# Reading a minibinder interface, side chain by side chain

The target was a stress-response A/B barrel domain-containing protein from flowering plants (Mesangiospermae).

Target sequence: MAAEAGSGGVVKHILLARFNEDVAPERLDQLIRGYAGLVDLVPSMKAFHWGTDVSIENMHQGFTHVFESTFESTEGVKEYIEHPAHVEFAKEILPAMEKILIIDYKPTTVNNS

Starting minibinder, 89 residues: QKRLSLAELARAVFDVLDEDFPGESKSFAAFLVRFFLSANRNGIGTADEILKHFDKFVEERKSELSEEELEALKKFKKKLKKKLKKLAQ

Predicted structure:
């Protein structure tokens, strides 16, 4: 059998966050721009998107922000985690977070035809 | 004892890394980031609970580590302990 679930090894790195109350909006903007800038510094990081919670059901469990990074493999994620640019950025952004949850997953397509 | 926040733990870990372990390998720094995230996954606790988790985290991954890295992690723990105890006062 040759079929793989998902998109051929692509990994989505999902980070949910709530930032500390003392983080000013301008600083938060700078941190998010720095996060996005890792795409230019870390070869294995292929894409970056983020957003804030817009749910009306309030089932967000205190998370306010979602950050999505795209990699071509789990080895790409390992390269990212170990990359000096990521380590230096982690030192800036992690102290600003009150709450964090990370899930890495490989997208899987379900065809119910 | 005071329960430490995620921000307090992150600051302590990265301050020790920068102040006392400048120029350490990317694998050493990455290991400490993994420890930090593991502590978050298991719940942030008191300084003593965090230090017990550090010992467990290192022991479970001992096969990934050189003797030089294990010695560096012992030194790191002593510095981390000082920082965490100060924050927990």
């Amino acid at each position: 059998m040759a079929a793989e679930a998902g998109s051929g090894g692509v990994v989505k790195h999902i980070l949910l966050a709530r930032f500390n109350e003392d983080v000013a909006p301008e600083r938060l903007d700078q941190l998010i721009r720095g996060y996005a800038g890792l795409v230019d510094l870390v070869p294995s990081m292929k894409a970056f998107h983020w957003g804030t919670d817009v749910s009306i059901e309030n089932m967000h469990q205190g998370f306010t922000h979602v950050f999505e990074s795209t990699f071509e493999s789990t080895e790409g994620v390992k390269e990212y985690i170990e990359h000096p640019a990521h380590v230096e950025f982690a030192k800036e952004i992690l102290p600003a977070m009150e709450k964090i949850l990370i899930i890495d997953y490989k997208p899987t397509t379900v065809n119910n035809s | 004892q005071k329960r430490l926040s995620l921000a307090e733990l992150a600051r302590a870990v990265f301050d020790v890394l920068d102040e006392d372990f400048p120029g350490e390998s990317k694998s050493f720094a990455a290991f400490l980031v993994r420890f930090f995230l593991s502590a978050n996954r298991n719940g942030i606790g008191t300084a003593d609970e965090i230090l017990k988790h550090f010992d467990k985290f290192v022991e479970e991954r001992k096969s990934e580590l050189s003797e030089e890295e294990l010695e560096a992690l012992k030194k790191f723990k002593k510095k981390l302990k000082k920082k965490l105890k100060k924050l927990a006062q």

The site ran mainly from target I81 to I102, through a helical stretch and into a strand. It offered nonpolar side chains such as V87, L94, P95 and I100, interspersed with the charges of E82, E88 and K91. The binder faced it with helix 1, helix 2 and the loop residue N40.

Every structure and outcome here was computed, and none was measured at the bench. Each round made its changes to the current lead, the best design up to that point, and was judged against it.

## Round 1: R11L/A29L

R11L/A29L was predicted to be damaging. In the starting design, binder R11 on helix 1 only grazed target P95, while A29 on helix 2 rested against target V87. The variant could not be placed reliably on the target. Leucine may have been too bulky for the space beside V87, but the two changes could not be judged separately.

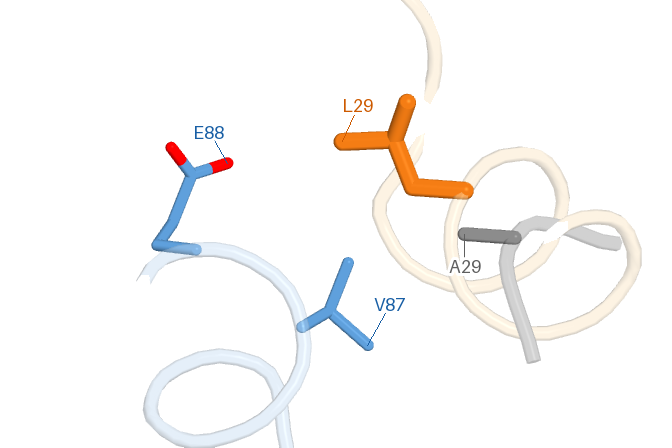
A29L beside target V87 and E88, with the old side chain in gray, the new one in orange and the target's residues in blue. Throughout, dashed lines are the polar contacts of just the one model drawn; only those that persist from model to model count as bonds in the text.

## Round 2: F14A/D18E

Predicted affinity fell with F14A/D18E. Binder F14 had lain against target K91 and L94, and D18, one turn along helix 1, had formed a salt bridge with the same lysine. No dependable binding mode emerged afterward. Since glutamate kept the negative charge, losing the aromatic ring seemed the likelier cause.

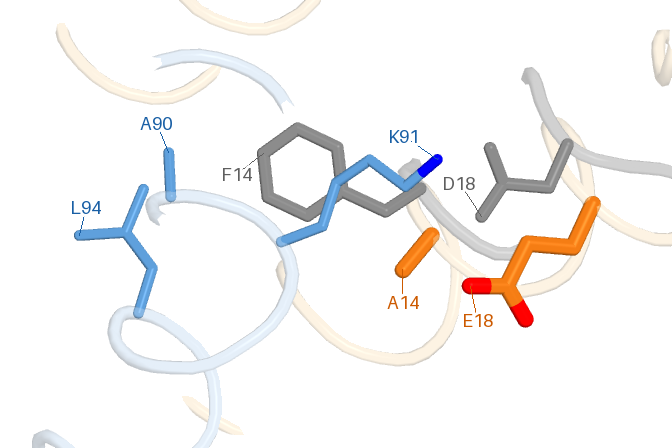
F14A and D18E with target A90, K91 and L94.

## Round 3: D18M/V33T

The D18M/V33T variant was expected to be a weaker binder. Methionine removed the charge that had paired binder D18 with target K91, and threonine put a hydroxyl where binder V33 had brushed target H86. The resulting complex was uncertain. Any relief of repulsion between D18 and target E88 was apparently too little to compensate.

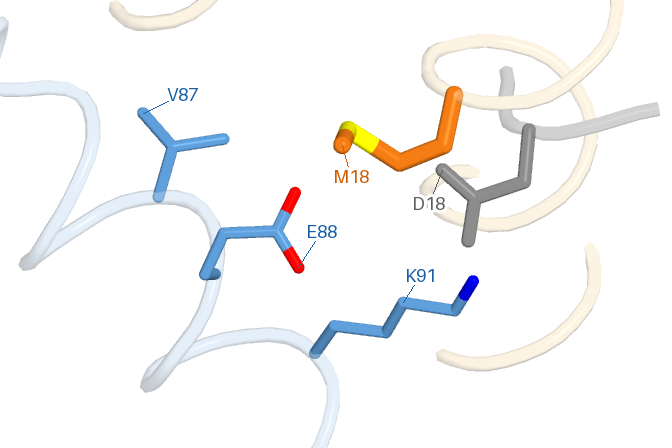
D18M near target V87, E88 and K91.

## Round 4: L6I/N40I

L6I/N40I was predicted to be tolerated, ranking about level with the current lead without replacing it. Binder L6 had touched target M97 through I100, whereas isoleucine reached only K99 and I100. Binder I40 stayed against target I100 but lacked asparagine's hydrogen bond to its backbone. Elsewhere, binder F14 lost target L94 and binder V33 gained target V87, which may have offset the losses.

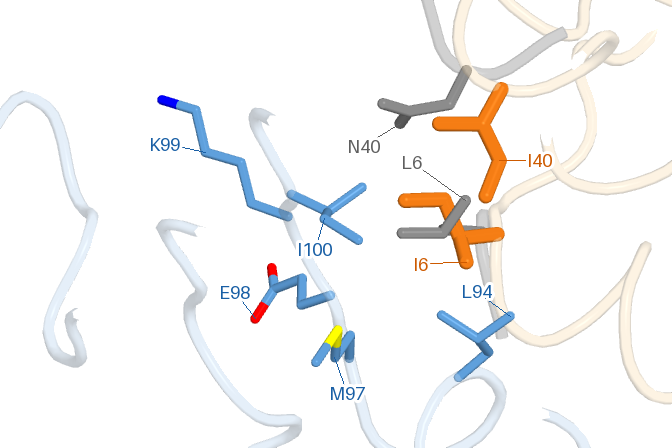
L6I and N40I with target L94 and M97 through I100.

## Round 5: A10M/L17K

A10M/L17K was inferior by the score. Binder A10 had nestled against target L94 and P95, and binder L17 had skimmed target K91. The variant had no trustworthy placement to inspect. Methionine could have overfilled a space suited to a methyl group, or the new lysine could have been repelled by K91.

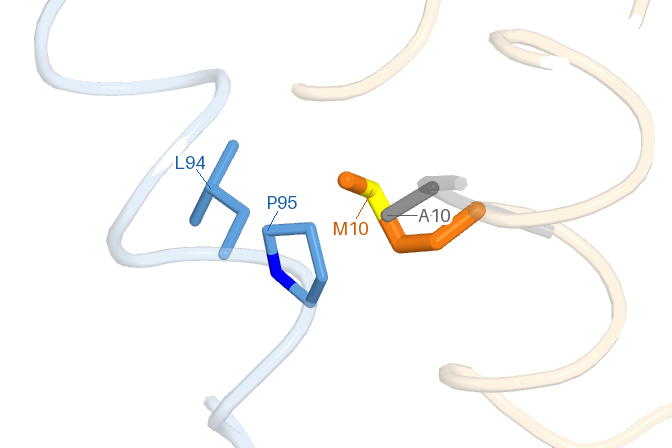
A10M next to target L94 and P95.

## Round 6: A7L/A30I

With A7L/A30I, predicted affinity fell, and the starting design remained the current lead. Both alanines had met the target directly, binder A7 at P95 and binder A30 at E82. How the variant would sit was unclear. Alanine lets a helix approach closely, so larger side chains plausibly held the binder away from the surface.

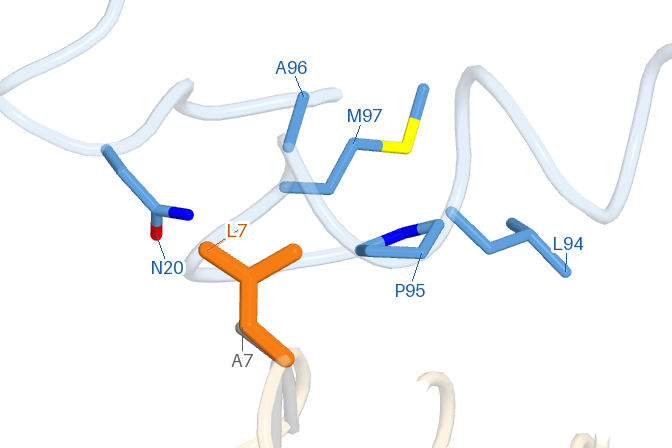
A7L, laid onto the earlier design's pose, with target N20 and L94 through M97.

## Round 7: K26Q/F36V

K26Q/F36V was predicted to be strongly advantageous, and both changes entered the current lead. Binder K26 had hardly reached target E82, while glutamine settled against target P84 and V87. At binder position 36, valine kept only a light touch on target L94, where phenylalanine had been in full contact.

Helix 1 adjusted too: binder A7 gained a backbone-to-backbone hydrogen bond with target M97, and F14 reached target P95. Packing was lost between binder L6 and target E98, and between binder A30 and target E82. Removing the ring may have let the binder seat better, although neither change was tested alone.

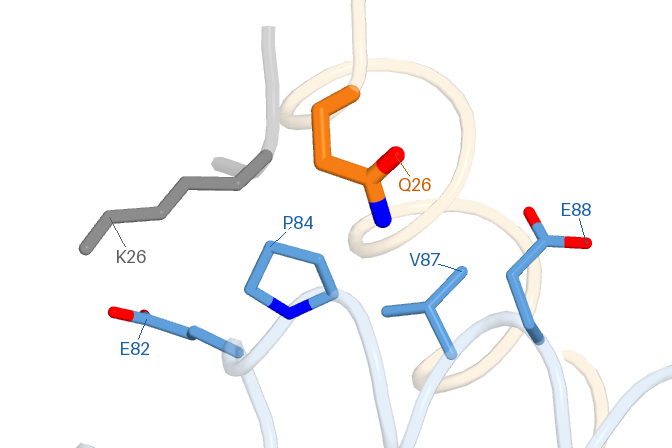
K26Q with target E82, P84, V87 and E88.

## Round 8: A7V/F14K

Predicted affinity fell steeply with A7V/F14K. Binder V7 touched target N20 and P95 but lost the backbone hydrogen bond to M97. Binder K14 kept target K91 and P95, gave up L94, and brought a positive charge beside a lysine.

Binder N40 also lost its hydrogen bond to target I100, and helix 2 traded some contacts. A new salt bridge from binder R11 to target D22 evidently did not make up for the disruption.

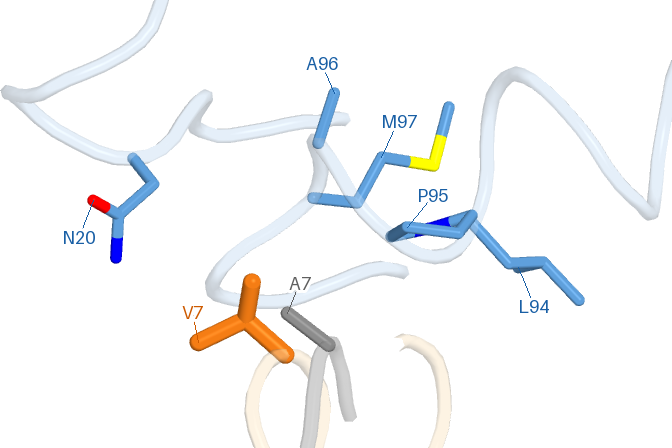
A7V among target N20, L94, P95, A96 and M97.

## Round 9: F14Q/A29K

F14Q/A29K was expected to give a far weaker binder. The ring of binder F14 had spanned target K91, L94 and P95, while binder A29 had sat just within reach of target V87. No convincing complex was predicted for the variant. Glutamine was probably a poor cover for that largely nonpolar patch, and a long, charged lysine near V87 may have added to the cost.

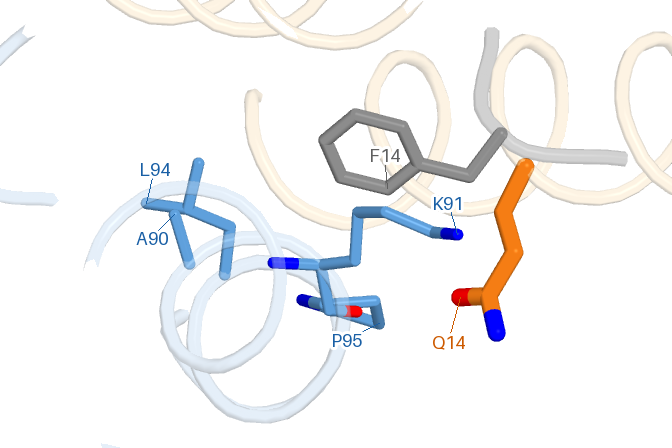
F14Q facing target A90, K91, L94 and P95.

## Round 10: L6F/L37I

L6F/L37I was superior by the score and became the current lead. Binder F6 kept leucine's contacts with target M97 and I100 and added L94, giving up K99 and a backbone hydrogen bond to E98. Binder residue 37 lay against target L94 both before and after. The ring may have covered the nonpolar surface better, or isoleucine's branching may have made a neater fit.

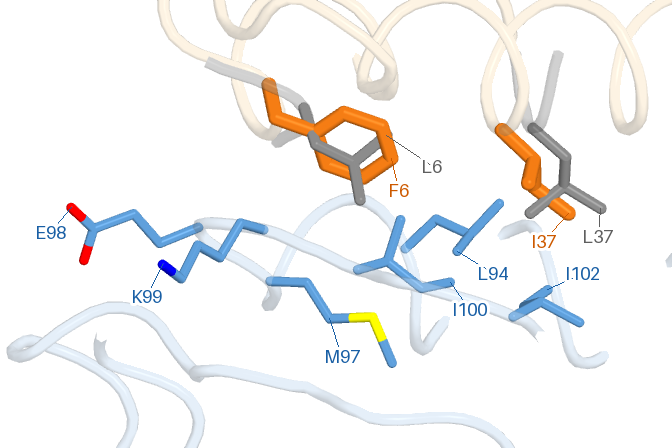
L6F and L37I with target L94, M97 through I100, and I102.

## Round 11: F6N/A30G

F6N/A30G was predicted to be damaging. Binder N6 made a hydrogen bond to the backbone of target E98 in place of the ring's packing against L94, M97 and I100. Binder G30, like the alanine, made only glancing contacts. Although binder V36 and I37 gained contact with target L94 and I100, respectively, the lost nonpolar surface or glycine's tendency to loosen helices may have mattered more.

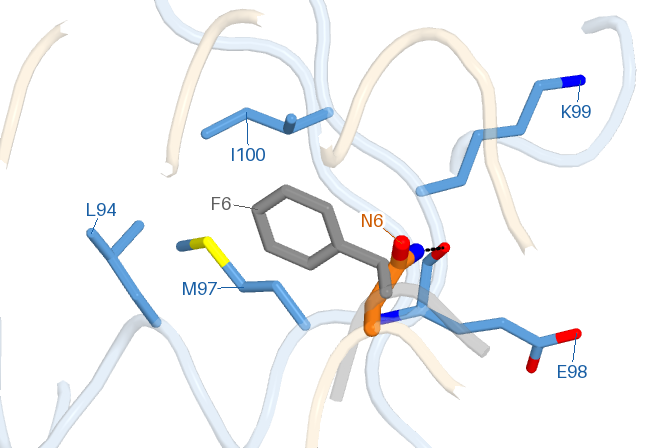
F6N beside target L94 and M97 through I100.

## Round 12: Q26H/R34V

Q26H/R34V lowered predicted affinity. Histidine at binder position 26 met target P84 just as glutamine had. The clearer difference was at binder position 34, where arginine had leaned on target I81 and valine scarcely reached it. Arginine's long carbon stem can serve as a packing surface, and losing it was a plausible explanation.

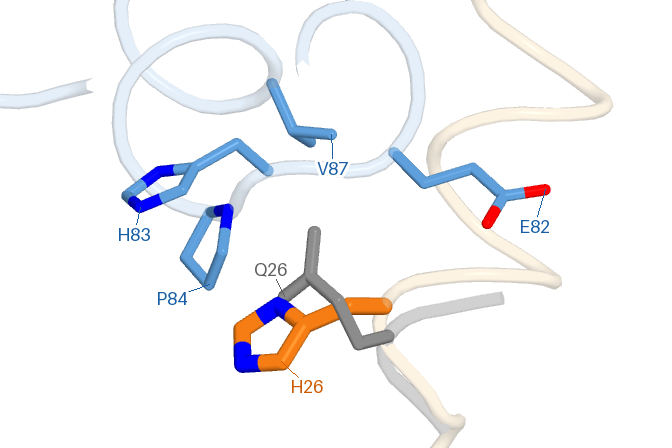
Q26H near target E82, H83, P84 and V87.

## Round 13: F6L/A7S

Predicted affinity held about steady with F6L/A7S, and the current lead was kept. Leucine at binder position 6 gave up target L94 and lay along M97 through I100. Binder S7 retained target P95 and added hydrogen bonds to N20 and, backbone to backbone, M97. Binder V36 gained target L94 while F14 lost target A90, so gains and losses appeared to cancel.

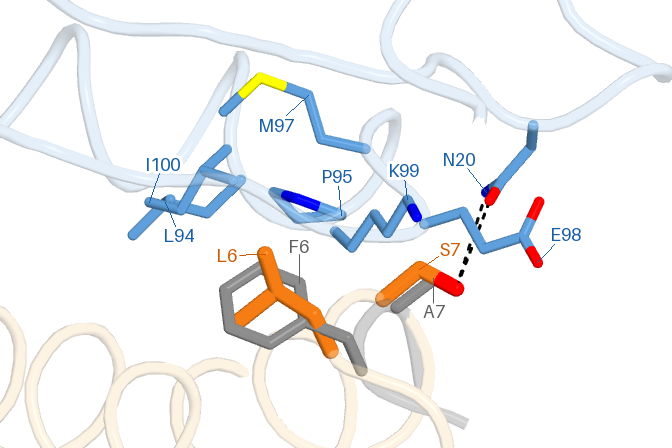
F6L and A7S with target N20, L94, P95 and M97 through I100.

## Round 14: R11L/V36A

The R11L/V36A variant was inferior by the score. Leucine at binder position 11 grazed target P95, as arginine had, while alanine at 36 lost valine's light contact with target L94. Alanine may have been too small there. However, R11L had also featured in the unfavorable pair of round 1, so it could have shared the blame.

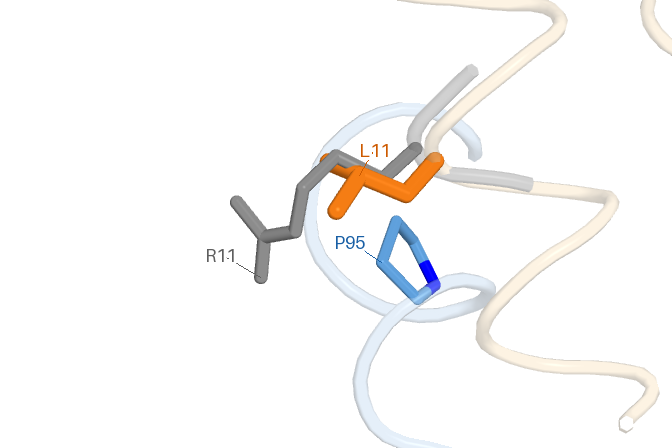
R11L beside target P95.

## Round 15: R11N/I37L

R11N/I37L was expected to make a weaker binder. Binder N11 sat more fully against target P95 than arginine had, and binder L37 kept target L94 while adding I102. The contacts therefore did not explain the result. One possibility was that asparagine, a poor helix former, unsettled helix 1.

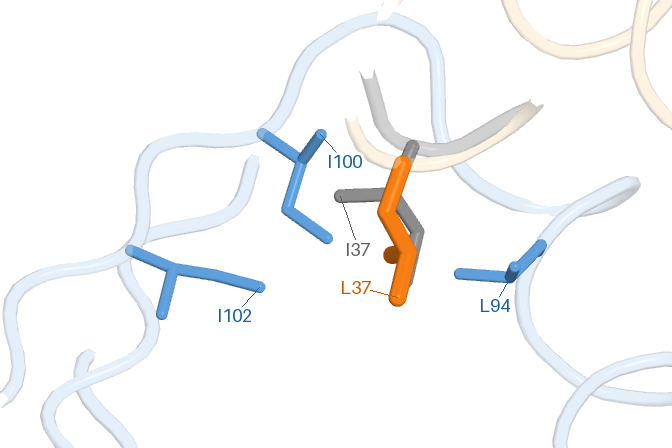
I37L with target L94, I100 and I102.

## Round 16: Q26D/N40G

Q26D/N40G was predicted to be tolerated, with no real gain, and was not carried forward. Binder D26 preserved the contact with target P84. Glycine at 40 lost the hydrogen bond and most of the packing with target I100, while binder V36 gained contact with target L94. As in round 4, the hydrogen bond from binder N40 looked dispensable.

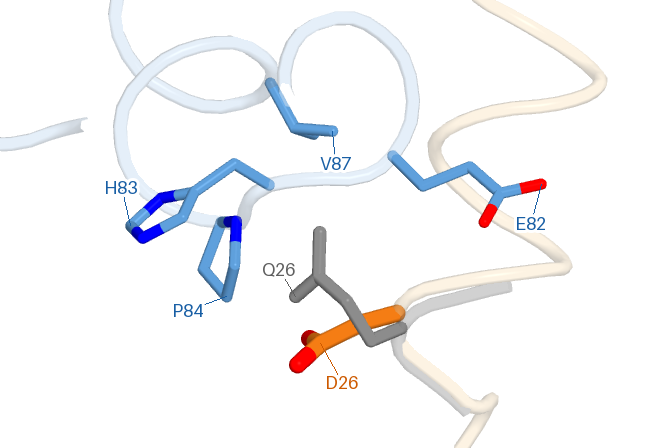
Q26D alongside target E82, H83, P84 and V87.

## Round 17: F6Y/A7V

Predicted affinity fell with F6Y/A7V. Binder Y6 only skimmed target L94 and M97, where phenylalanine had packed against both and I100. Binder V7 made faint contact with target N20 and P95, replacing alanine's firmer hold on P95. Despite some gains elsewhere, binder A10 lost target L94 and F14 lost target A90, suggesting that helix 1 sat less snugly.

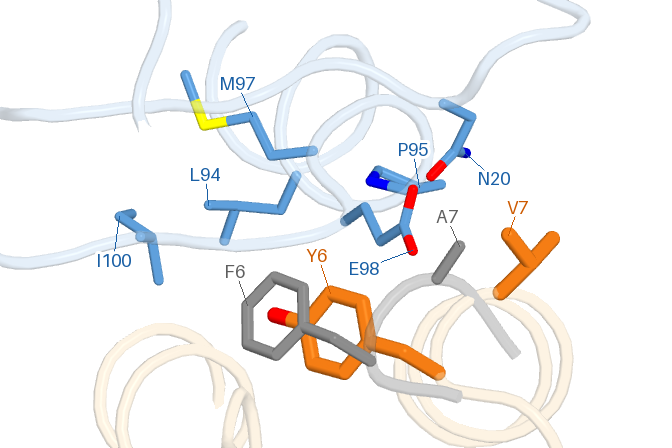
F6Y and A7V with target N20, L94, P95, M97, E98 and I100.

## Round 18: F6Y/Q26K

F6Y/Q26K was predicted to be advantageous and became the current lead. Binder Y6 packed against target I100 alone, giving up L94 and M97, and the restored K26 kept glutamine's contact with target P84. On helix 2, A30 gained target I81 and E82, and V36 gained target L94. On helix 1, A10 lost target L94 and F14 lost target P95.

Tyrosine had thus fared differently with different partners. Valine at 7 may have been the liability in round 17, or lysine may have supplied the benefit here, perhaps through attraction to acidic target residues such as E82.

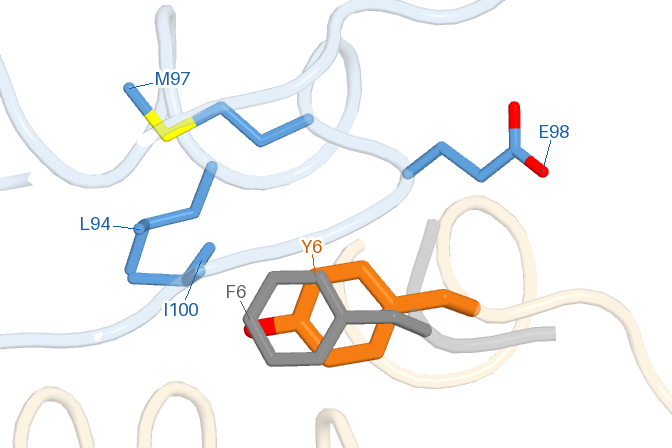
F6Y near target L94, M97, E98 and I100.

## Round 19: F14Q/S27H

F14Q/S27H was far inferior by the score. Binder F14 had covered target A90, K91 and L94, whereas binder S27 had only brushed target E82. The variant could not be positioned with any certainty. Histidine may have contributed, but F14Q had now accompanied a large drop with two different partners, pointing to the missing ring.

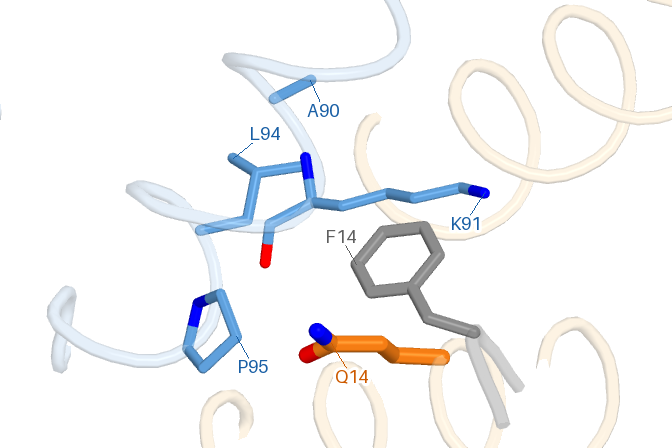
F14Q with target A90, K91, L94 and P95.

## The best design

The design from round 18 ranked highest and was expected to be a far stronger binder than the start, with a confidently predicted interface. Its net changes were L6Y/F36V/L37I, since position 26 had returned to lysine.

Final sequence: QKRLSYAELARAVFDVLDEDFPGESKSFAAFLVRFVISANRNGIGTADEILKHFDKFVEERKSELSEEELEALKKFKKKLKKKLKKLAQ

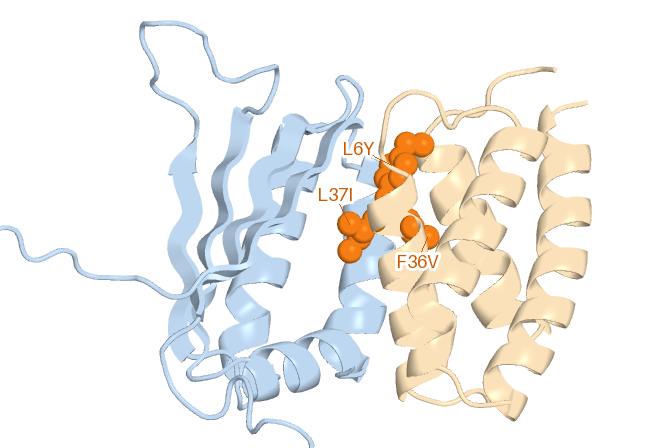
The whole final complex, with the target in pale blue, the binder in pale orange and the side chains of L6Y/F36V/L37I as orange spheres.

## What this target wants from a binder

The predictions favored a mostly nonpolar interface around target L94. The clearest signal was phenylalanine at binder position 14, lying across target A90, K91 and L94. Every variant with alanine, lysine or glutamine there ranked lower, though each carried a second change. Binder V36 and I37 met L94 from helix 2, suggesting a preference for medium-sized, branched side chains.

Small residues were favored at binder positions 7, 10, 29 and 30. Alanine served at all four, and serine was tolerated at 7. Position 6 accepted several bulky side chains near target I100. The best design also kept binder D18 paired with target K91, V33 against target V87 and A90, and R11 and R34 against target P95 and I81, respectively. Binder positions 26 and 40 were more permissive, even though N40 made hydrogen bonds to the target backbone.

The predictions argued against removing the ring at 14, adding bulk at the close-fitting alanines, shortening 34, trimming 36 to alanine, or putting glycine or asparagine into the contacting helices. They also gave no reason to pursue extra contacts for their own sake, since a variant could touch more of the target and still rank lower.